Designing a minibinder against toxin HicA

The target is toxin HicA from Candidatus Buchananbacteria.

Target sequence: MGHYANVKSKKFIRFLKALANKNPDLELSGGGRHPYKLACIHNGESIPIPSGHAEINKHIVKDIKDYLVEWGICSEEYFDNSV

Starting binder sequence: SEQRRLEQTAEALLRLYPPEVFAKPLSRRRWRAMTAEAKRRGLSPEERLAVIRIAIARAARLL

Backbone model:
Amino acid sequence: MGHYANVKSKKFIRFLKALANKNPDLELSGGGRHPYKLACIHNGESIPIPSGHAEINKHIVKDIKDYLVEWGICSEEYFDNSV
Amino acid sequence: SEQRRLEQTAEALLRLYPPEVFAKPLSRRRWRAMTAEAKRRGLSPEERLAVIRIAIARAARLL
């Protein structure tokens, strides 16, 4: 088993919602009939968050973690303890 | 102090990049270049985000 194996989509979205709620520089948009997208408001890039499956591909989870750390939203330790 | 380090770093960025650069969303490449300077100064990722925030605000006053 590697890092971020078996990450549940609903739990991960809940975690991202909590992060965006406490950090005004982070925006989680979409939901309902639109795919979720994660972005730092100062950056010109956004990341789609897959929600069509029960679990999220571990490589996508790692990519999202790398962006959050790079953007200064949370530490790797905080992410790993939360996901 | 931490605040002084943040402000000094933001001033350094404004010497390296004209204010117009901060008026648009920053590409990943530019984000990395700016935060590399902050990283060399020992700033954490959270402090680097704060530096970018300060630089954006100061750049807006110069435009």
């Amino acid at each position: 088993m590697g890092h971020y194996a078996n990450v549940k989509s609903k739990k991960f979205i809940r975690f991202l919602k909590a992060l965006a709620n406490k950090n005004p520089d982070l925006e989680l948009s979409g939901g309902g009939r639109h795919p979720y997208k994660l972005a730092c408001i100062h950056n010109g890039e956004s990341i789609p968050i897959p929600s069509g499956h029960a679990e999220i591909n571990k490589h996508i989870v790692k990519d999202i973690k790398d962006y959050l750390v790079e953007w200064g939203i949370c530490s790797e330790e905080y992410f790993d303890n939360s996901v | 102090s931490e605040q002084r380090r943040l402000e000094q770093t933001a001033e350094a960025l404004l010497r390296l990049y004209p204010p117009e650069v901060f008026a648009k969303p920053l590409s990943r490449r530019r984000w990395r270049a700016m935060t590399a300077e902050a990283k060399r100064r020992g700033l954490s990722p959270e402090e680097r985000l704060a530096v970018i925030r300060i630089a954006i605000a100061r750049a807006a006053r110069l435009l």

Every structure and every verdict on binding here is computed, and none has been measured.

Do tyrosine in place of the binder's Pro25 and lysine in place of its Ile56 bring about stronger binding than that of the starting design? No, predicted binding weakens. Pro25 sits in a loop and only grazes the target's His42, Asn43 and Gly44, while Ile56, in helix 4, rests against that same histidine. The variant has no reliable placement on the target, and neither swap can be blamed separately. The starting design remains the incumbent, the best so far.

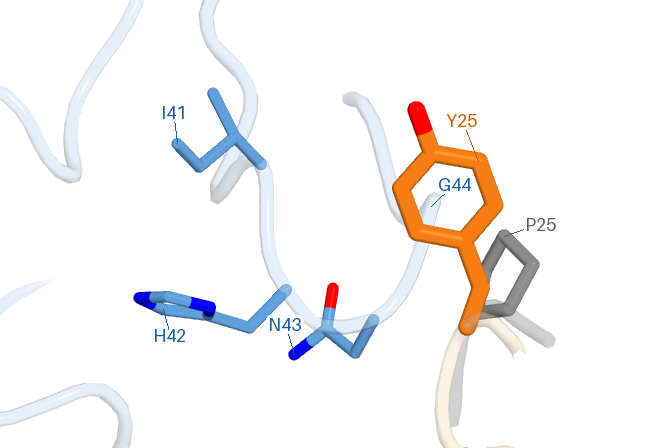
Tyrosine in place of Pro25 near target Ile41, His42, Asn43 and Gly44, with the old side chain gray, the new one orange and the target's residues blue. Dashes in these pictures mark polar contacts in a single prediction; the text goes by what most predictions agree on, which may be fewer bonds.

Should we expect methionine in place of Leu6, together with tyrosine in place of Pro25, to boost binding? No, expect a decline. Leu6 lies in the binder's helix 1 and makes no lasting contact with the target, and the variant's position is too uncertain to show new contacts. The tyrosine shared by both trials is a suspect, though neither isolates it.

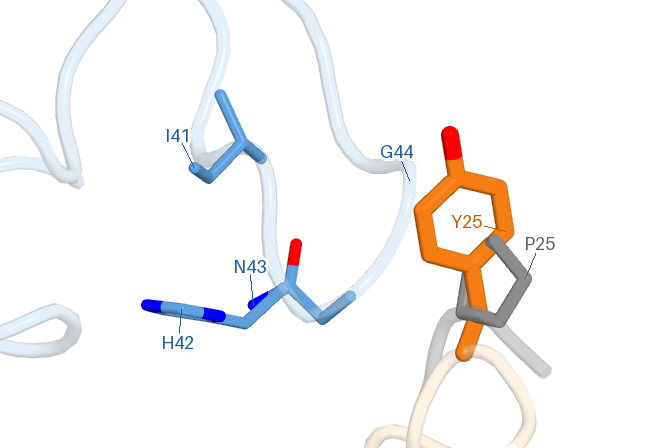
Tyrosine in place of Pro25, beside the target's stretch from Ile41 to Gly44.

If alanine in place of Ser27 and isoleucine in place of Arg28 went into the binder, would the complex be more or less stable? Far more stable, by prediction, and this design becomes the incumbent. Ser27, in the loop, brushes the target's Asn43, whereas alanine has no steady partner. Arg28, in helix 3, lies against the target's Glu45, Tyr67 and Glu70, with a hydrogen bond to Tyr67 and a salt bridge to Glu70. Isoleucine instead sits against target Asn43 and Glu45.

Contacts shift elsewhere too. The binder's Trp31 now meets target Asn43, its Leu49 meets target Gly72, and its Glu46 hydrogen-bonds to the backbone of target Ser75, while its Arg32 lets go of target Glu70. The gain may come from a better seating of the whole binder, but neither swap can claim it alone.

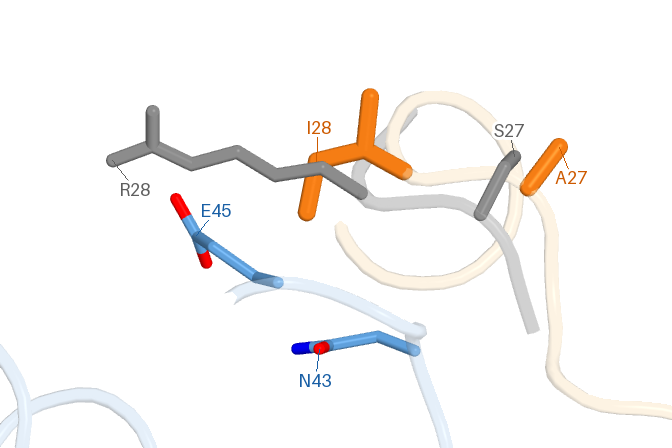
Isoleucine in place of Arg28 and alanine in place of Ser27 near target Asn43 and Glu45, with the old binder laid onto the new pose.

Does tyrosine in place of Pro25, on its own, give stronger binding than the incumbent's? No, predicted binding weakens sharply. The proline only skims the target's Ile41, His42 and Gly44, yet with tyrosine no dependable bound arrangement emerges. Proline restricts the backbone, so it may hold the binder's loop in shape, or the large aromatic ring may be hard to accommodate.

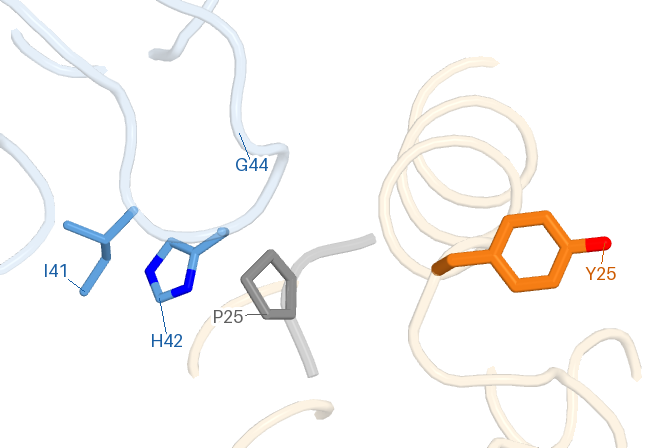
Tyrosine in place of Pro25, overlaid on the earlier design's pose near target Ile41, His42 and Gly44.

Should we expect a boost from tyrosine in place of Pro25 combined with serine in place of Ala27? No, expect a steep decline. Neither alanine nor serine holds a steady contact here. The tyrosine does engage, lying against the target's His42, Asn43 and Gly44 and hydrogen-bonding to the backbone of the last two. These added contacts do not explain the loss, which may again reflect the value of proline's rigidity.

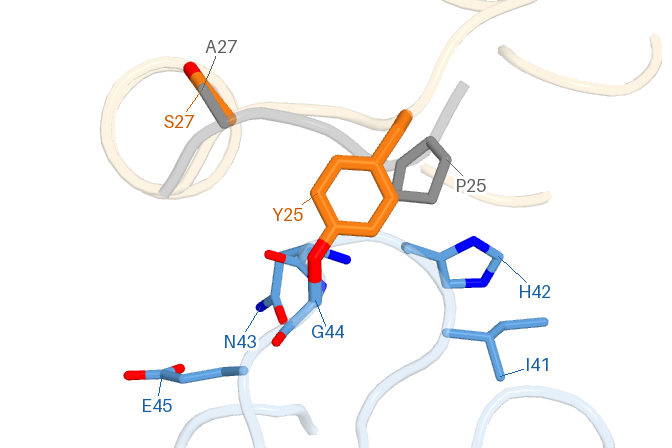
Tyrosine in place of Pro25 and serine in place of Ala27, with target residues Ile41 through Glu45.

With arginine in place of Ile28 and lysine in place of Ile56, would the complex be more or less stable? Much less stable, as modelled. In the incumbent, Ile28 touches the target's Asn43 and Glu45, and Ile56 touches its His42. Both nonpolar side chains become long, positively charged ones, but the variant cannot be placed with confidence, and this trial cannot divide the cost between them.

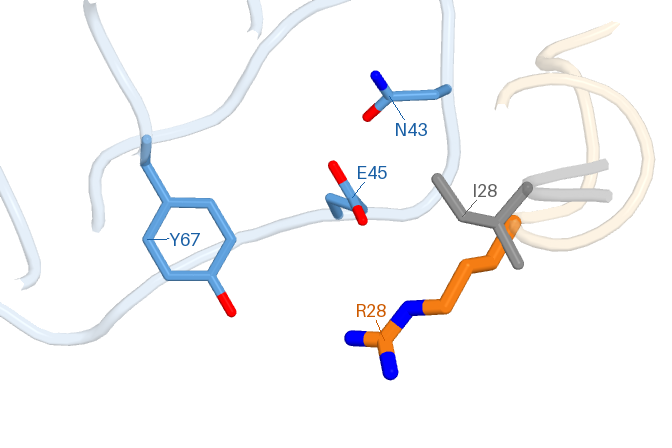
Arginine in place of Ile28, with target Asn43, Glu45 and Tyr67.

Do tyrosine in place of Pro25 and arginine in place of Ile28 strengthen binding? No, computed binding is far weaker. The proline's light touch on the target and the isoleucine's packing give way to an uncertain arrangement. Since the tyrosine is very damaging by itself, we learn little about the arginine.

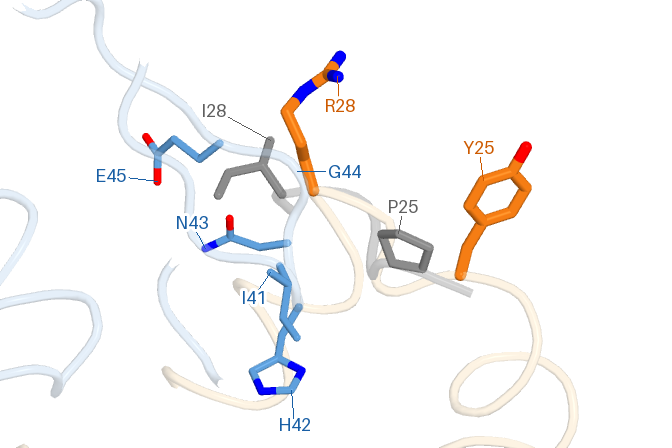
Arginine in place of Ile28 and tyrosine in place of Pro25, laid onto the earlier design's pose beside target Ile41 through Glu45.

Should we expect threonine in place of Trp31 and leucine in place of Ile52 to boost binding? No, expect a large decline. From the binder's helix 3, Trp31 reaches the target's Cys40, His42, Asn43 and Trp71, while Ile52, in helix 4, leans on target His42. The variant yields no trustworthy contacts. Threonine is much too small to cover what an indole ring covers, which is a plausible cause, though the leucine may contribute.

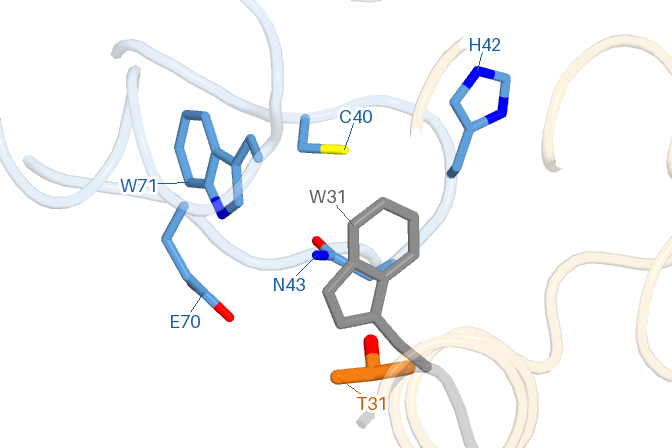
Threonine in place of Trp31, set on the earlier design's pose among target Cys40, His42, Asn43, Glu70 and Trp71.

If the binder carried tyrosine in place of Leu49, would the complex be more or less stable? Far less stable, the prediction says. Leu49, in helix 4, fits against the target's loop residues Asp25 and Gly72. With tyrosine the binder has no well-defined position, perhaps because a longer, rigid ring with a polar tip cannot use the space that leucine fills.

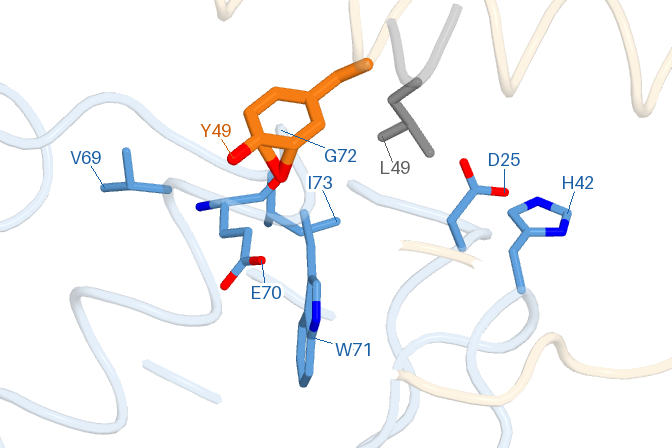
Tyrosine in place of Leu49, with target Asp25, His42 and Val69 through Ile73.

Do glutamate in place of Leu26 and alanine in place of Arg53 bring about stronger binding? No, predicted binding falls a long way. The backbone of Leu26, in the binder's loop, hydrogen-bonds to the backbone of target His42, and Arg53, in helix 4, forms a salt bridge with target Asp25. How the variant sits is unclear. Alanine cannot keep that bridge, and glutamate adds negative charge near an already acidic site, so either could be responsible.

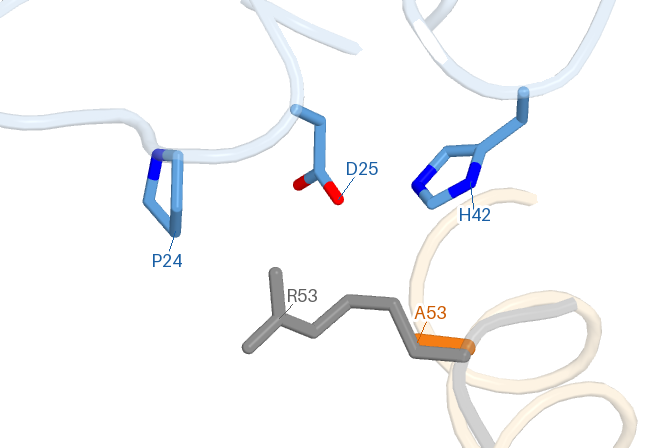
Alanine in place of Arg53, laid onto the earlier design's pose near target Pro24, Asp25 and His42.

Should we expect glutamine in place of Leu49 to help binding? No, expect a severe drop. Leucine's contacts with target Asp25 and Gly72 are again exchanged for an unsettled complex. Glutamine is near leucine in size but polar, so bulk alone cannot account for both losses here. The position seems to prefer a compact, nonpolar side chain.

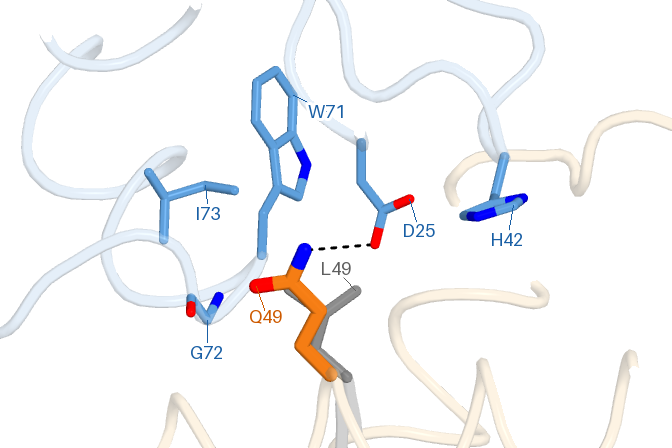
Glutamine in place of Leu49, with target Asp25, His42, Trp71, Gly72 and Ile73.

Would lysine in place of Ile56, with nothing else changed, make the complex more or less stable? Much less stable, by computation. Like isoleucine, the lysine lies against the target's His42, and it even adds a hydrogen bond to it. The contacts alone therefore do not explain the loss. Drawing a charged group partly out of water may cost more than the bond repays, which would also fit the earlier trials containing this lysine.

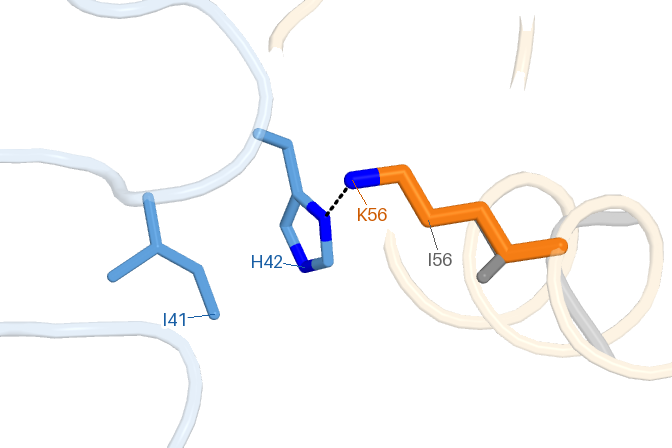
Lysine in place of Ile56, beside target Ile41 and His42.

Does glutamine in place of Glu47 give stronger binding than the incumbent's? No, predicted binding is about the same, and the swap is not kept. Neither side chain at this position in the binder's helix 4 keeps contact with the target, so its charge appears to matter little.

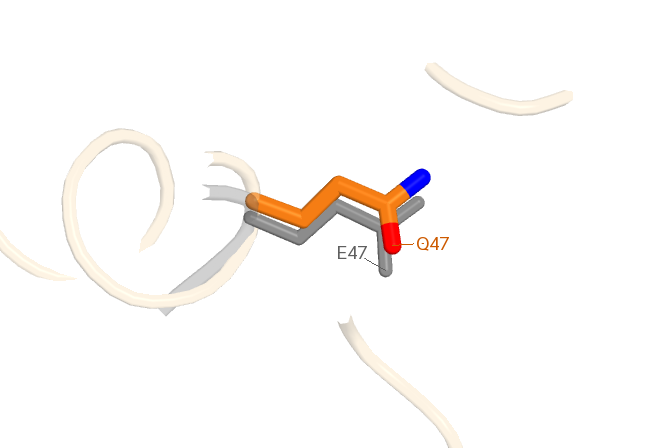
Glutamine in place of Glu47, with no target residue near enough to be drawn.

Should we expect isoleucine in place of Leu26 and asparagine in place of Arg53 to boost binding? Yes, a boost is predicted, and both swaps pass into the new incumbent. Isoleucine keeps the backbone hydrogen bond with target His42. Asparagine trades the salt bridge for hydrogen bonds to both target Asp25 and His42, a job that suits a short amide able to donate and accept.

Meanwhile the binder's Trp31 bonds to the backbone of target Glu70, its Arg32 regains the salt bridge with that glutamate, and its Pro45 meets target Val69, while its Ile28 leaves target Asn43. The credit belongs to the pair, but we can see that a positive charge at position 53 is not essential.

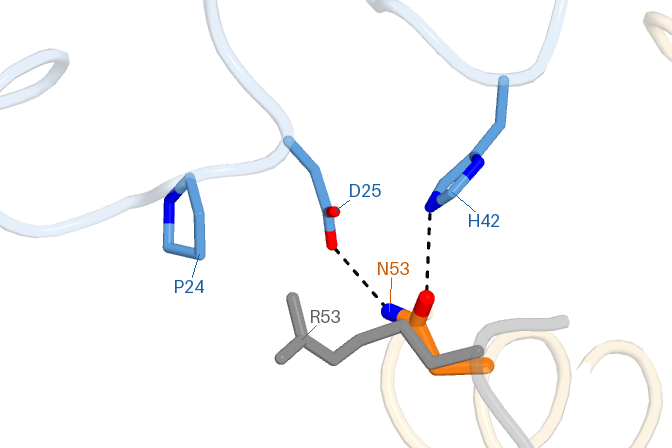
Asparagine in place of Arg53, with target Pro24, Asp25 and His42.

If threonine in place of Trp31 and asparagine in place of Glu46 went into the binder, would the complex be more or less stable? Far less stable, as predicted. The incumbent's Trp31 nestles against target His42, Asn43 and Trp71 and bonds to the backbone of Glu70. Its Glu46, in helix 4, touches target Cys74 and bonds to the backbone of Ser75. No convincing complex forms without them. Both trials with Thr31 go badly, which points to the tryptophan, although each includes another swap.

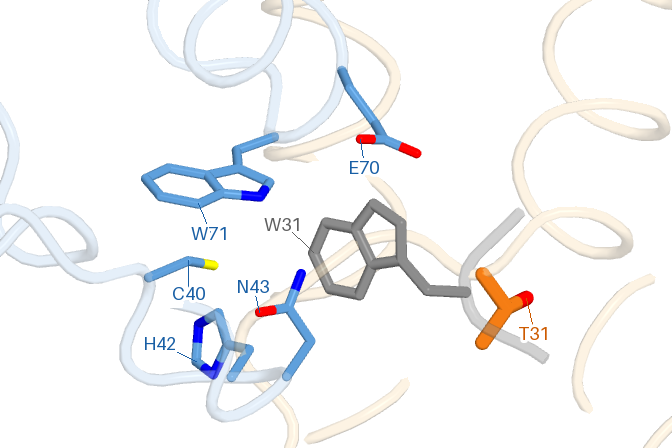
Threonine in place of Trp31, overlaid on the earlier design's pose with target Cys40, His42, Asn43, Glu70 and Trp71.

Does arginine in place of Ile28, by itself, bring about stronger binding than the incumbent's? Yes, stronger binding is predicted, and the swap is kept. Isoleucine touches only the target's Glu45. Arginine keeps that contact, adds a salt bridge to it, and reaches target Tyr67 with both packing and a hydrogen bond, so its length and charge probably help. The earlier losses on restoring it may well be due to the accompanying Lys56 or Tyr25. Its removal is also part of an earlier large gain, but there it starts out bridged to target Glu70 and leaves along with Ser27, so its value may depend on its surroundings.

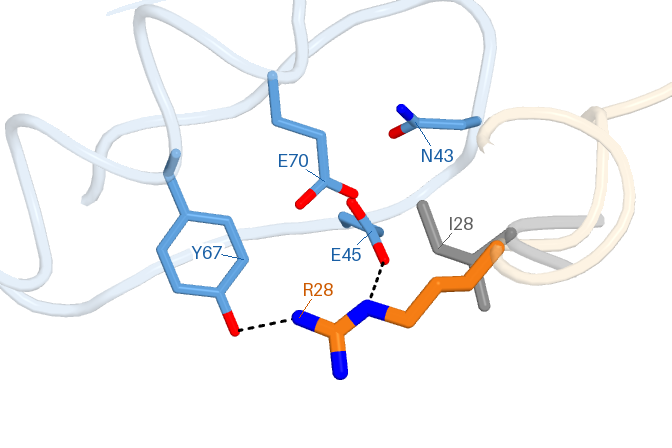
Arginine in place of Ile28, with target Asn43, Glu45, Tyr67 and Glu70.

This last design is the best overall, with a confidently modelled interface and far better predicted binding than the start. With Arg28 restored, it differs only by isoleucine in place of Leu26, alanine in place of Ser27 and asparagine in place of Arg53.

Final binder sequence: SEQRRLEQTAEALLRLYPPEVFAKPIARRRWRAMTAEAKRRGLSPEERLAVINIAIARAARLL

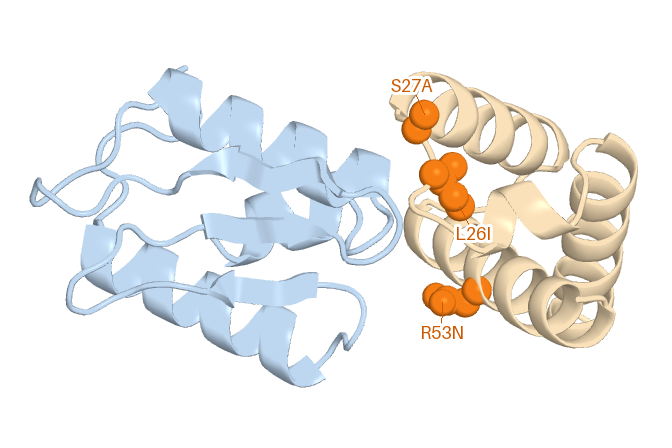
The whole final complex, with the target pale blue, the binder pale orange and the side chains that differ from the start as orange spheres.

What, then, does HicA want from a binder? The predictions favor surrounding the target's His42 with a backbone hydrogen bond from position 26, a broad tryptophan ring at 31, a nonpolar isoleucine at 56 and a short amide at 53 that also reaches target Asp25. They favor leucine at 49 against target Asp25 and Gly72, and arginines at 28 and 32 facing target Glu45 and Glu70 respectively. The binder's Pro45 and Glu46 extend the interface to target Val69, Cys74 and Ser75. In the binder's loop they favor Pro25, Ile26 and Ala27, though the last two, like Asn53, are supported only by paired swaps.

The predictions argue against tyrosine at 25, tyrosine or glutamine at 49, lysine at 56 and, less directly, threonine at 31. An extra hydrogen bond is no guarantee of improvement, since Tyr25 and Lys56 can each add such bonding while predicted binding drops steeply.